# Side-chain swaps in a nanobody against Leptospira FlgA

The starting design was a 118-residue nanobody modelled against the flagella basal body P-ring formation protein FlgA C-terminal domain-containing protein of Leptospira interrogans. All structures and binding effects described here were computed, not measured.

Target sequence: MHIDWTIKDSKHEKVLSTFRIFSKGRDFIPEAVVRSVSKILASIPPSGSVLKVKDEDLIVNVGALDGLKKGSKIQIYNSSGKSGEATIEEIDYFLSRAVPDNGINGLKTISEGDRIFWKR

Starting design: EVQLVESGGGVVQPGGSLRLSCAASGFAIGDVASYWYRQAAGIERELIATIYISGRTNYVDSVKGRFTISRDNSENTMYLQMNSLRAEDTGLYYCAREEGFLSDGKYWGQGTLVTVSS

Structure prediction before any mutation:
Amino acid sequence: MHIDWTIKDSKHEKVLSTFRIFSKGRDFIPEAVVRSVSKILASIPPSGSVLKVKDEDLIVNVGALDGLKKGSKIQIYNSSGKSGEATIEEIDYFLSRAVPDNGINGLKTISEGDRIFWKR
Amino acid sequence: EVQLVESGGGVVQPGGSLRLSCAASGFAIGDVASYWYRQAAGIERELIATIYISGRTNYVDSVKGRFTISRDNSENTMYLQMNSLRAEDTGLYYCAREEGFLSDGKYWGQGTLVTVSS
């Protein structure tokens, strides 16, 4: 028996993760649920939001304590889909400065409140 | 007190070059991101170049390959080398630094006028 999971950010139309859980035995439903929850929590990619769109770049509400590093690539999404890509240039504990990869023109499609995601 | 003073503006022929300077006082130029903006008559001030603490630079498309932002931390001064100047580059040039990470505000210099004309 298996359960297929799709984890989605419904507000920003982004599929975050997909995976399948296998379980068997007489208690397979409770075991599959527990293993599914553990896998769901482990498979949610790190995320945050655009706090501020400046003339030159972005401030995001995630920093070193969230696992970001200078040079980290982030993907940015709004309710219509992907709105941009940026690279972390300066980092604080809870905040970071992100520079759009296509320069100042990349800011035109990004708004405060857009969701960001990155890979560890 | 945070101050920024631009210099090096003037009249130059098309195809010519100018080097602008931005002398900083009250802070170390290498400790903050710093910017060059320009303003032509009748339009809003536009960002043209950025230099980050790391030394990474960024430019608007209209000046890429022609303008170079740099700084000298020992002189506490930022520069804009402008080559292959065109009539559309005419305007007031400002250096700036941000007030803070989340702030919309900037510290501005007074501006230096660049006129590209034959």

Residues are numbered sequentially along each chain, without an antibody scheme. The binder's CDR3 loop made backbone hydrogen bonds to target Lys54 and set Phe101 and Leu102 against target Ile59 and Leu95. CDR2 lay over target Glu89, Glu90 and Val99, while CDR1 and the framework met the acidic target loop containing Asp55 and Glu56. The framework also reached target Ile104 and Asn105.

## 1. Phe101→Trp

Swapping Phe101→Trp in CDR3 had a positive predicted effect. The indole kept the phenyl ring's contacts with target Ile59, Leu95, Ser96 and Arg97 and extended to Glu90, Ile91 and Asp92. That wider coverage probably outweighed binder Leu102 losing touch with target Leu95. Trp101 was carried forward.

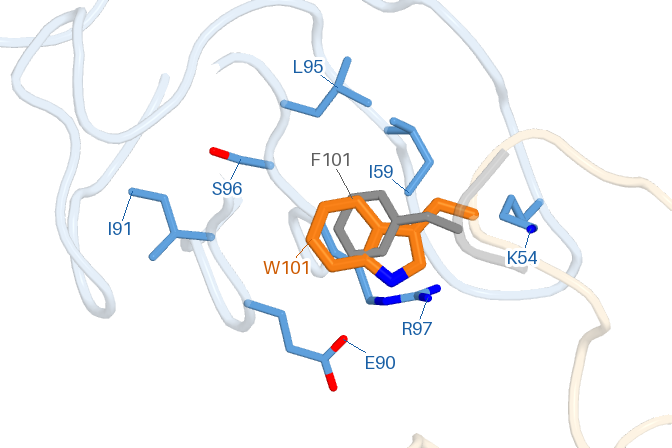
Phe101→Trp is shown with the old side chain in gray, the new one in orange and target residues, including Ile59, Glu90 and Arg97, in blue. Throughout, dashed lines are the polar contacts of just the one model drawn; only those that persist from model to model count as bonds in the text.

## 2. Thr50→Arg

With Thr50→Arg in CDR2, the design ranked lower than the best so far. Threonine had only grazed target Glu56, whereas arginine lay against it and hydrogen-bonded to its backbone. However, binder Tyr37, Tyr52 and Ser54 lost their respective hydrogen bonds to target Asp55, Asp57 and Glu89, suggesting that the long side chain disturbed its neighbours.

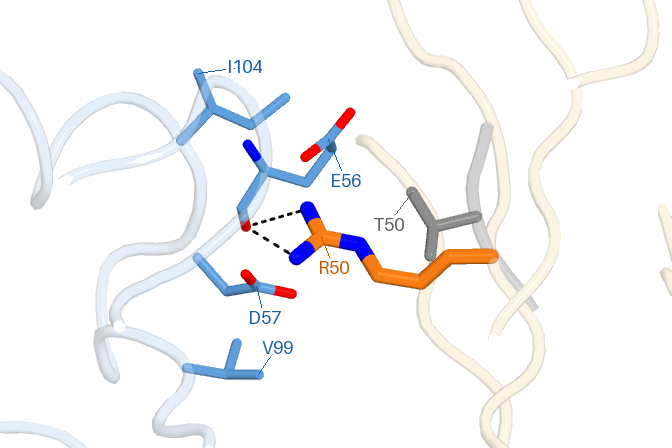
Thr50→Arg is shown with target Glu56, Asp57, Val99 and Ile104.

## 3. Gly100→Pro

The predicted effect of Gly100→Pro in CDR3 was strongly negative. The glycine backbone had hydrogen-bonded to target Lys54, but the proline design could not be placed reliably on the target. Proline restricts backbone angles and lacks an amide hydrogen, either of which may have upset the loop.

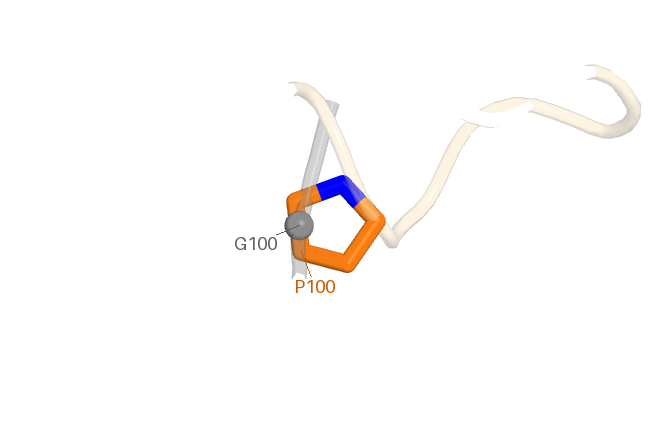
Gly100→Pro is overlaid on the earlier design's pose, with no target residue near enough to draw.

## 4. Leu102→Phe

The CDR3 swap Leu102→Phe ranked lower. Both side chains rested against target Leu51 and Ile59, so the larger ring found no new partner, although binder Trp101 gained a hydrogen bond to target Glu90. These contacts did not explain the drop.

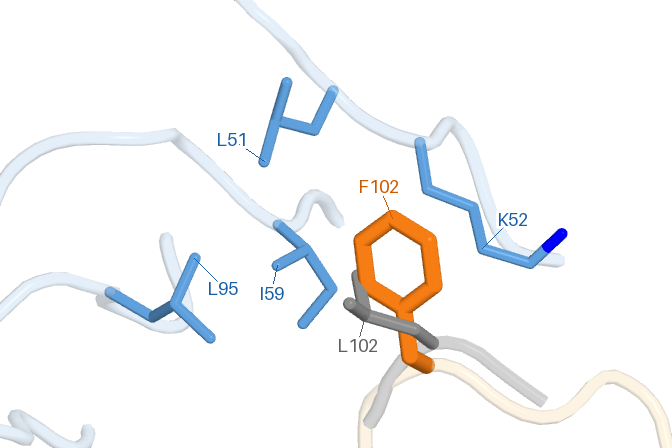
Leu102→Phe appears beside target Leu51, Lys52, Ile59 and Leu95.

## 5. Tyr52→Thr

After Tyr52→Thr in CDR2, the design ranked far lower. Tyrosine had hydrogen-bonded to target Asp57 while covering Glu89, Arg97 and Val99. Threonine merely brushed target Glu89, and binder Arg56 stopped resting against target Glu89 and Val99. The short side chain apparently could not span this surface.

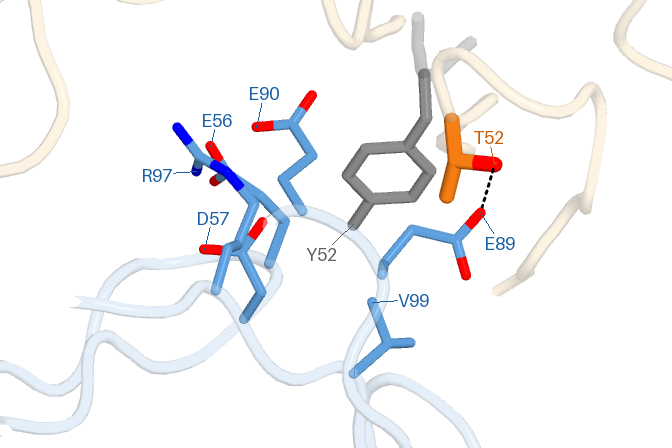
Tyr52→Thr is shown among target residues including Asp57, Glu89, Arg97 and Val99.

## 6. Asp104→Gln

Asp104→Gln in CDR3 left the ranking about the same and was not kept. A salt bridge with target Lys52 gave way to glancing contact with target Lys52 and Glu112. The ion pair seemed to contribute little, as is common when water competes for the charges.

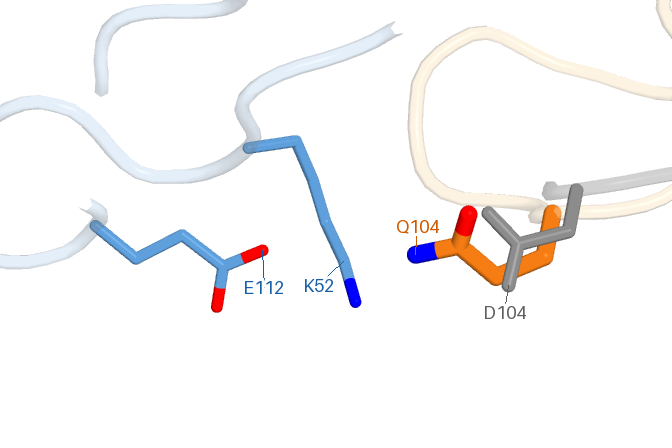
Asp104→Gln is drawn with target Lys52 and Glu112.

## 7. Asn58→Val

The design with Asn58→Val in CDR2 ranked higher. Asparagine had scarcely reached target Val99, whereas valine settled against target Ile104 in a helix. Binder Tyr37 also gained a hydrogen bond to target Glu56, and binder Leu102 regained contact with target Leu95. Pairing nonpolar side chains plausibly supplied the benefit, and Val58 joined Trp101 in the best design so far.

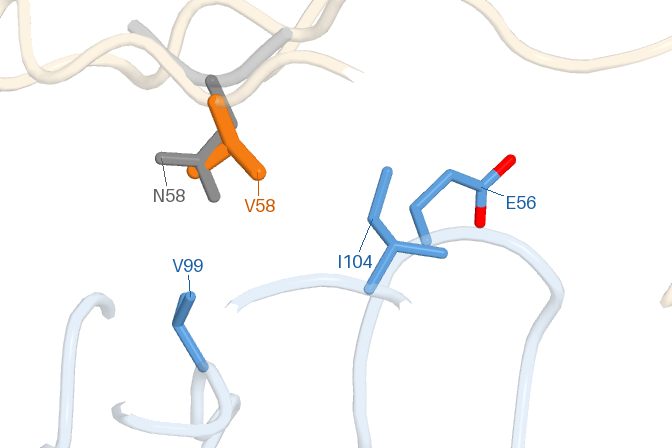
Asn58→Val is shown with target Glu56, Val99 and Ile104.

## 8. Ser34→Thr

The predicted effect of Ser34→Thr in CDR1 was roughly neutral. Neither residue touched the target consistently, and the loss of contact between binder Leu102 and target Leu95 carried no evident cost. Serine stayed.

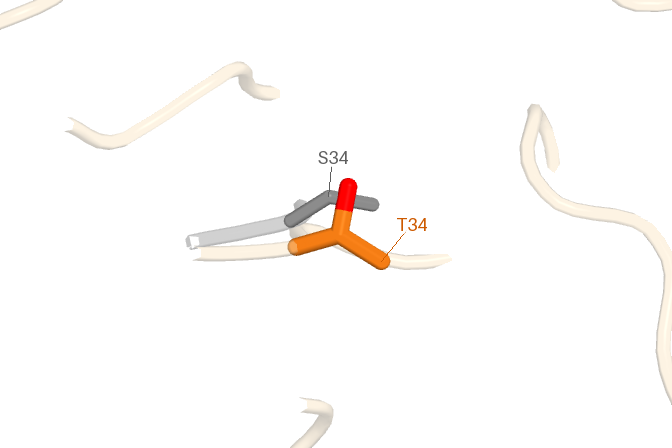
Ser34→Thr is shown with no target residue close enough to include.

## 9. Ser54→Asp

Ser54→Asp in CDR2 had a large negative predicted effect. Serine's hydrogen bond to target Glu89 was replaced by a salt bridge with target Lys70. Some contacts formed elsewhere, but binder Arg56 no longer lay against target Glu89 and Val99. Putting a carboxylate where a hydrogen-bond donor had faced a glutamate probably cost more than the new ion pair returned.

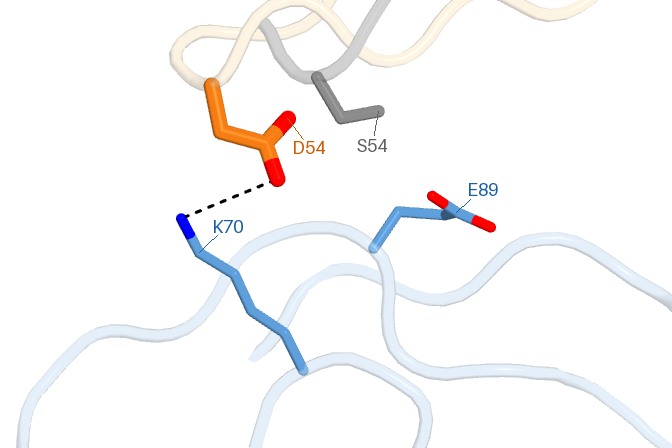
Ser54→Asp appears with target Lys70 and Glu89.

## 10. Trp101→Ser

With Trp101→Ser in CDR3, the design ranked much lower. Serine preserved the backbone hydrogen bond to target Lys54 and contact with Ile59, but gave up the rest of the indole's footprint, between target Glu90 and Arg97. Binder Val58 also left target Ile104, and binder Asp61 lost its hydrogen bond to target Asn105. The site appeared to need a large side chain.

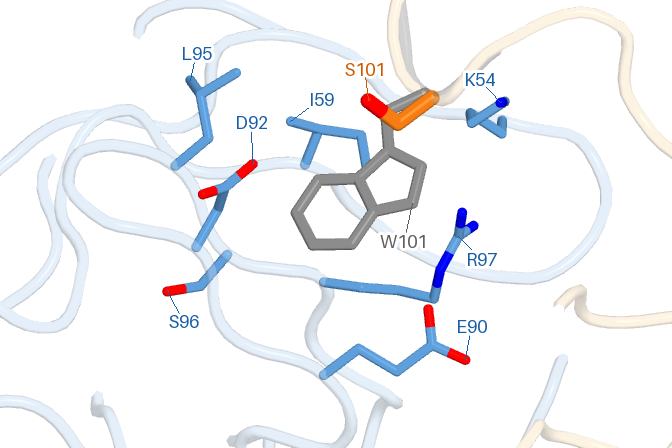
Trp101→Ser is shown with target residues including Lys54, Ile59, Glu90 and Arg97.

## 11. Ile53→Lys

For Ile53→Lys in CDR2, the predicted effect was positive. Isoleucine had touched target Glu90, while lysine found no lasting partner. Elsewhere, binder Tyr35 gained hydrogen bonds to target Glu56 and Arg97, and binder Leu47 reached target Asp55. Against that, binder Tyr37 lost its hydrogen bond to target Glu56, and binder Arg56 its salt bridge with target Glu89.

The local contacts did not explain the gain, though a positive charge near this acidic patch may have helped at a distance. Lys53 was carried forward with Val58 and Trp101.

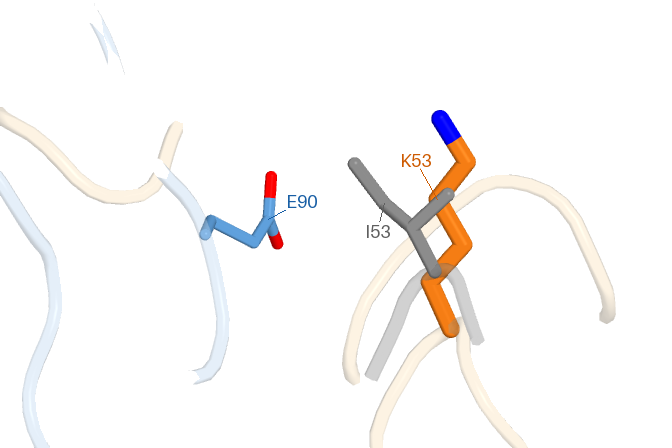
Ile53→Lys is drawn with target Glu90.

## 12. Tyr59→Pro

The Tyr59→Pro swap in CDR2 ranked lower than the best design so far. A main-chain hydrogen bond to the backbone of target Ile104 disappeared, and binder Val58 lost its contact with that residue, although binder Val60 picked one up. Proline probably could not support the same backbone pairing.

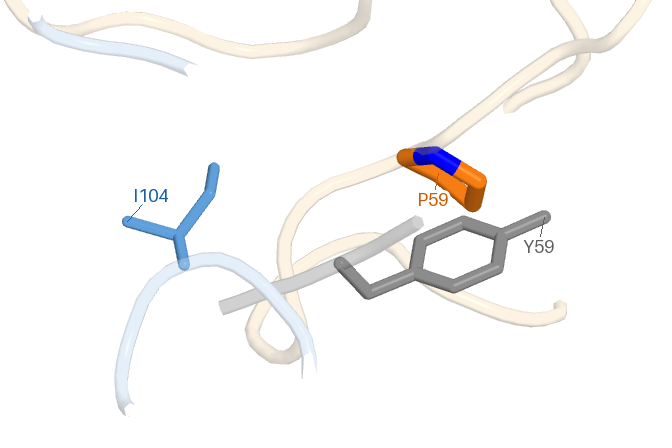
Tyr59→Pro is shown beside target Ile104.

## 13. Asp104→Glu

Asp104→Glu in CDR3 made little difference to the ranking, so aspartate remained. Glutamate touched target Lys52 but did not preserve the salt bridge. Like the glutamine design, this suggested that the bridge was dispensable.

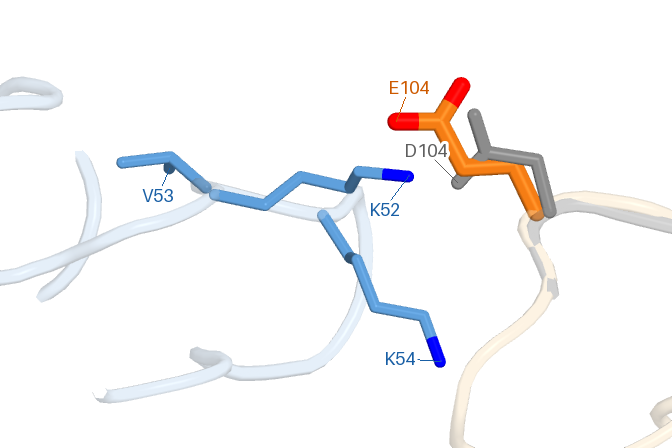
Asp104→Glu appears with target Lys52, Val53 and Lys54.

## 14. Ser54→Tyr

The predicted effect of Ser54→Tyr in CDR2 was negative. The ring leaned on target Lys70, and the hydrogen bond to target Glu89 was lost. Salt bridges formed elsewhere, but binder Tyr35 and Tyr59 lost their bonds to target Arg97 and Ile104, respectively. Together with the aspartate result, this pointed to a preference for a small donor facing target Glu89.

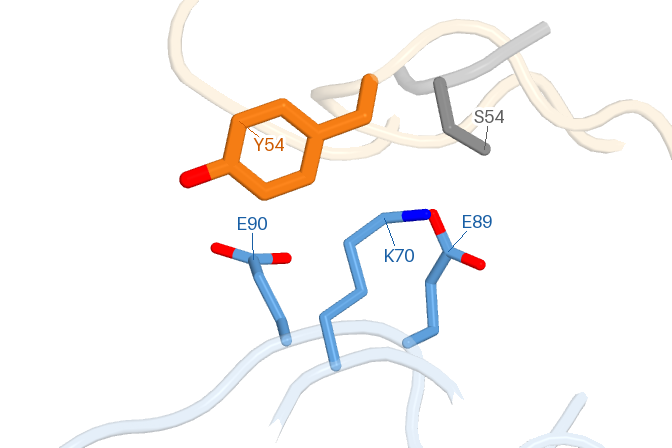
Ser54→Tyr is shown with target Lys70, Glu89 and Glu90.

## 15. Ser103→Glu

The design with Ser103→Glu in CDR3 ranked about level with the best so far and was not adopted. Both residues hydrogen-bonded to target Lys54 through their backbone, which likely explained why the side chain mattered little.

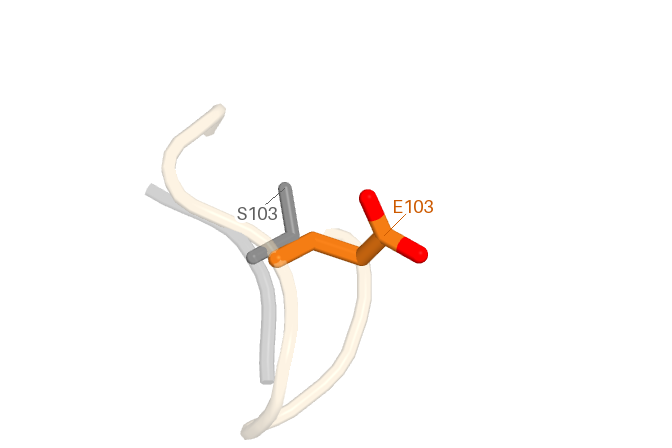
Ser103→Glu is pictured with no target residue within drawing range.

## 16. Trp101→Phe

Trp101→Phe, which restored the starting CDR3 residue, ranked far lower. Phenylalanine still met target Ile59, Leu95, Ser96 and Arg97, but no longer reached Glu90 or Asp92, and the hydrogen bond to Glu90 vanished. Contacts also shifted elsewhere. Aromatic character alone seemed insufficient to match the indole's breadth and NH donor.

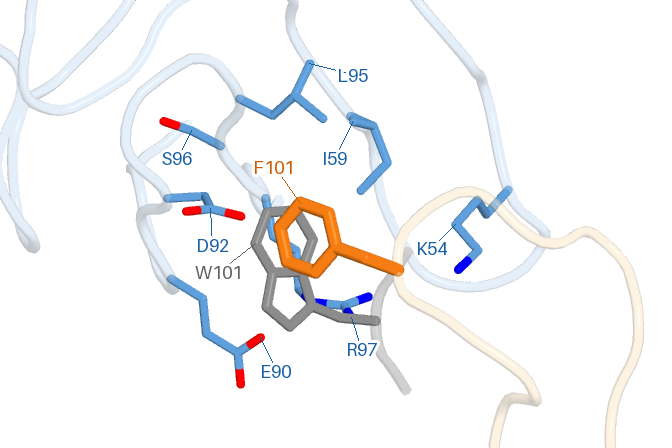
Trp101→Phe is drawn with target residues including Ile59, Glu90, Asp92 and Leu95.

## 17. Tyr52→Arg

Tyr52→Arg in CDR2 had a strongly negative predicted effect. Arginine formed salt bridges with target Glu56, Asp57 and Glu89, but brought a positive charge close to target Arg97, where the tyrosine had rested. Binder Tyr35 also lost its hydrogen bond to target Arg97. Repulsion and the missing ring may have outweighed the new ion pairs.

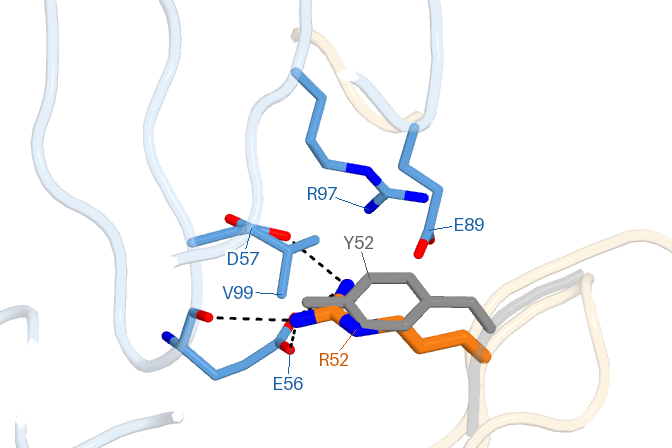
Tyr52→Arg is shown with target Glu56, Asp57, Glu89, Arg97 and Val99.

## 18. Tyr52→Ile

With Tyr52→Ile in CDR2, the design ranked much lower. Isoleucine touched target Glu89, Glu90 and Arg97, but lost tyrosine's contact with target Val99 and its hydrogen bonds to target Asp57 and the Glu56 backbone. All three replacements were consistent with a site that favors a flat ring tipped with a hydroxyl.

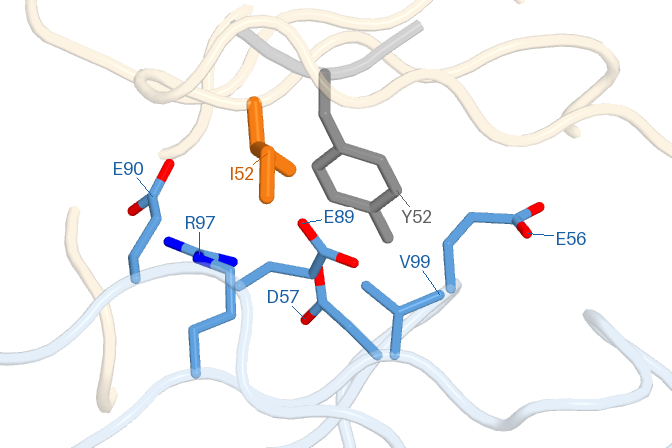
Tyr52→Ile appears among target residues including Asp57, Glu89, Glu90 and Arg97.

## The final design

The best design overall carried Ile53→Lys, Asn58→Val and Phe101→Trp. It ranked far higher than the start, and its interface was predicted with confidence.

Final design: EVQLVESGGGVVQPGGSLRLSCAASGFAIGDVASYWYRQAAGIERELIATIYKSGRTVYVDSVKGRFTISRDNSENTMYLQMNSLRAEDTGLYYCAREEGWLSDGKYWGQGTLVTVSS

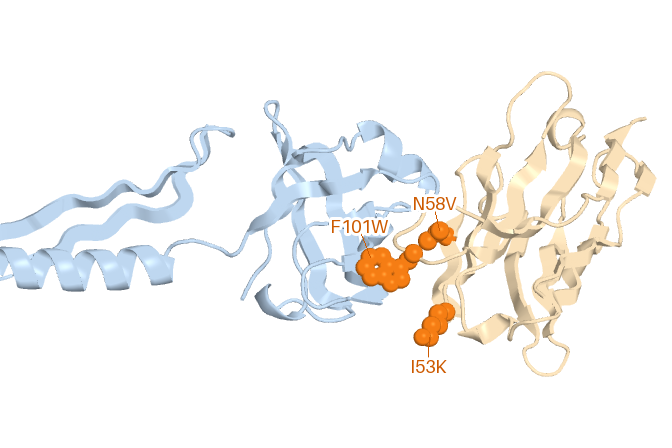
The whole final complex is shown with the target in pale blue, the binder in pale orange and the side chains that differ from the start as orange spheres.

## What the predictions favor

Two aromatic binder positions appeared to carry the interface. The predictions favor tryptophan at 101, spanning target Ile59, Leu95 and Arg97 while hydrogen-bonding to Glu90, and tyrosine at 52, covering target Arg97 and Val99 while bonding to Asp57.

Around these, they favor a small hydrogen-bond donor at binder position 54 for target Glu89, a compact nonpolar residue at 58 for target Ile104, and leucine over phenylalanine at 102. Lysine is preferred to isoleucine at binder position 53, possibly for its charge. Binder positions 34, 103 and 104 tolerated the swaps tried.

The predictions argue against proline at binder positions 59 and 100, where the backbone hydrogen-bonded to the target, and against arginine at 50, an acidic or bulky residue at 54, or a smaller side chain at 52 or 101. They also disfavor trading a well-fitted neutral residue for salt bridges alone, since the designs that did so at binder positions 52 and 54 ranked far lower.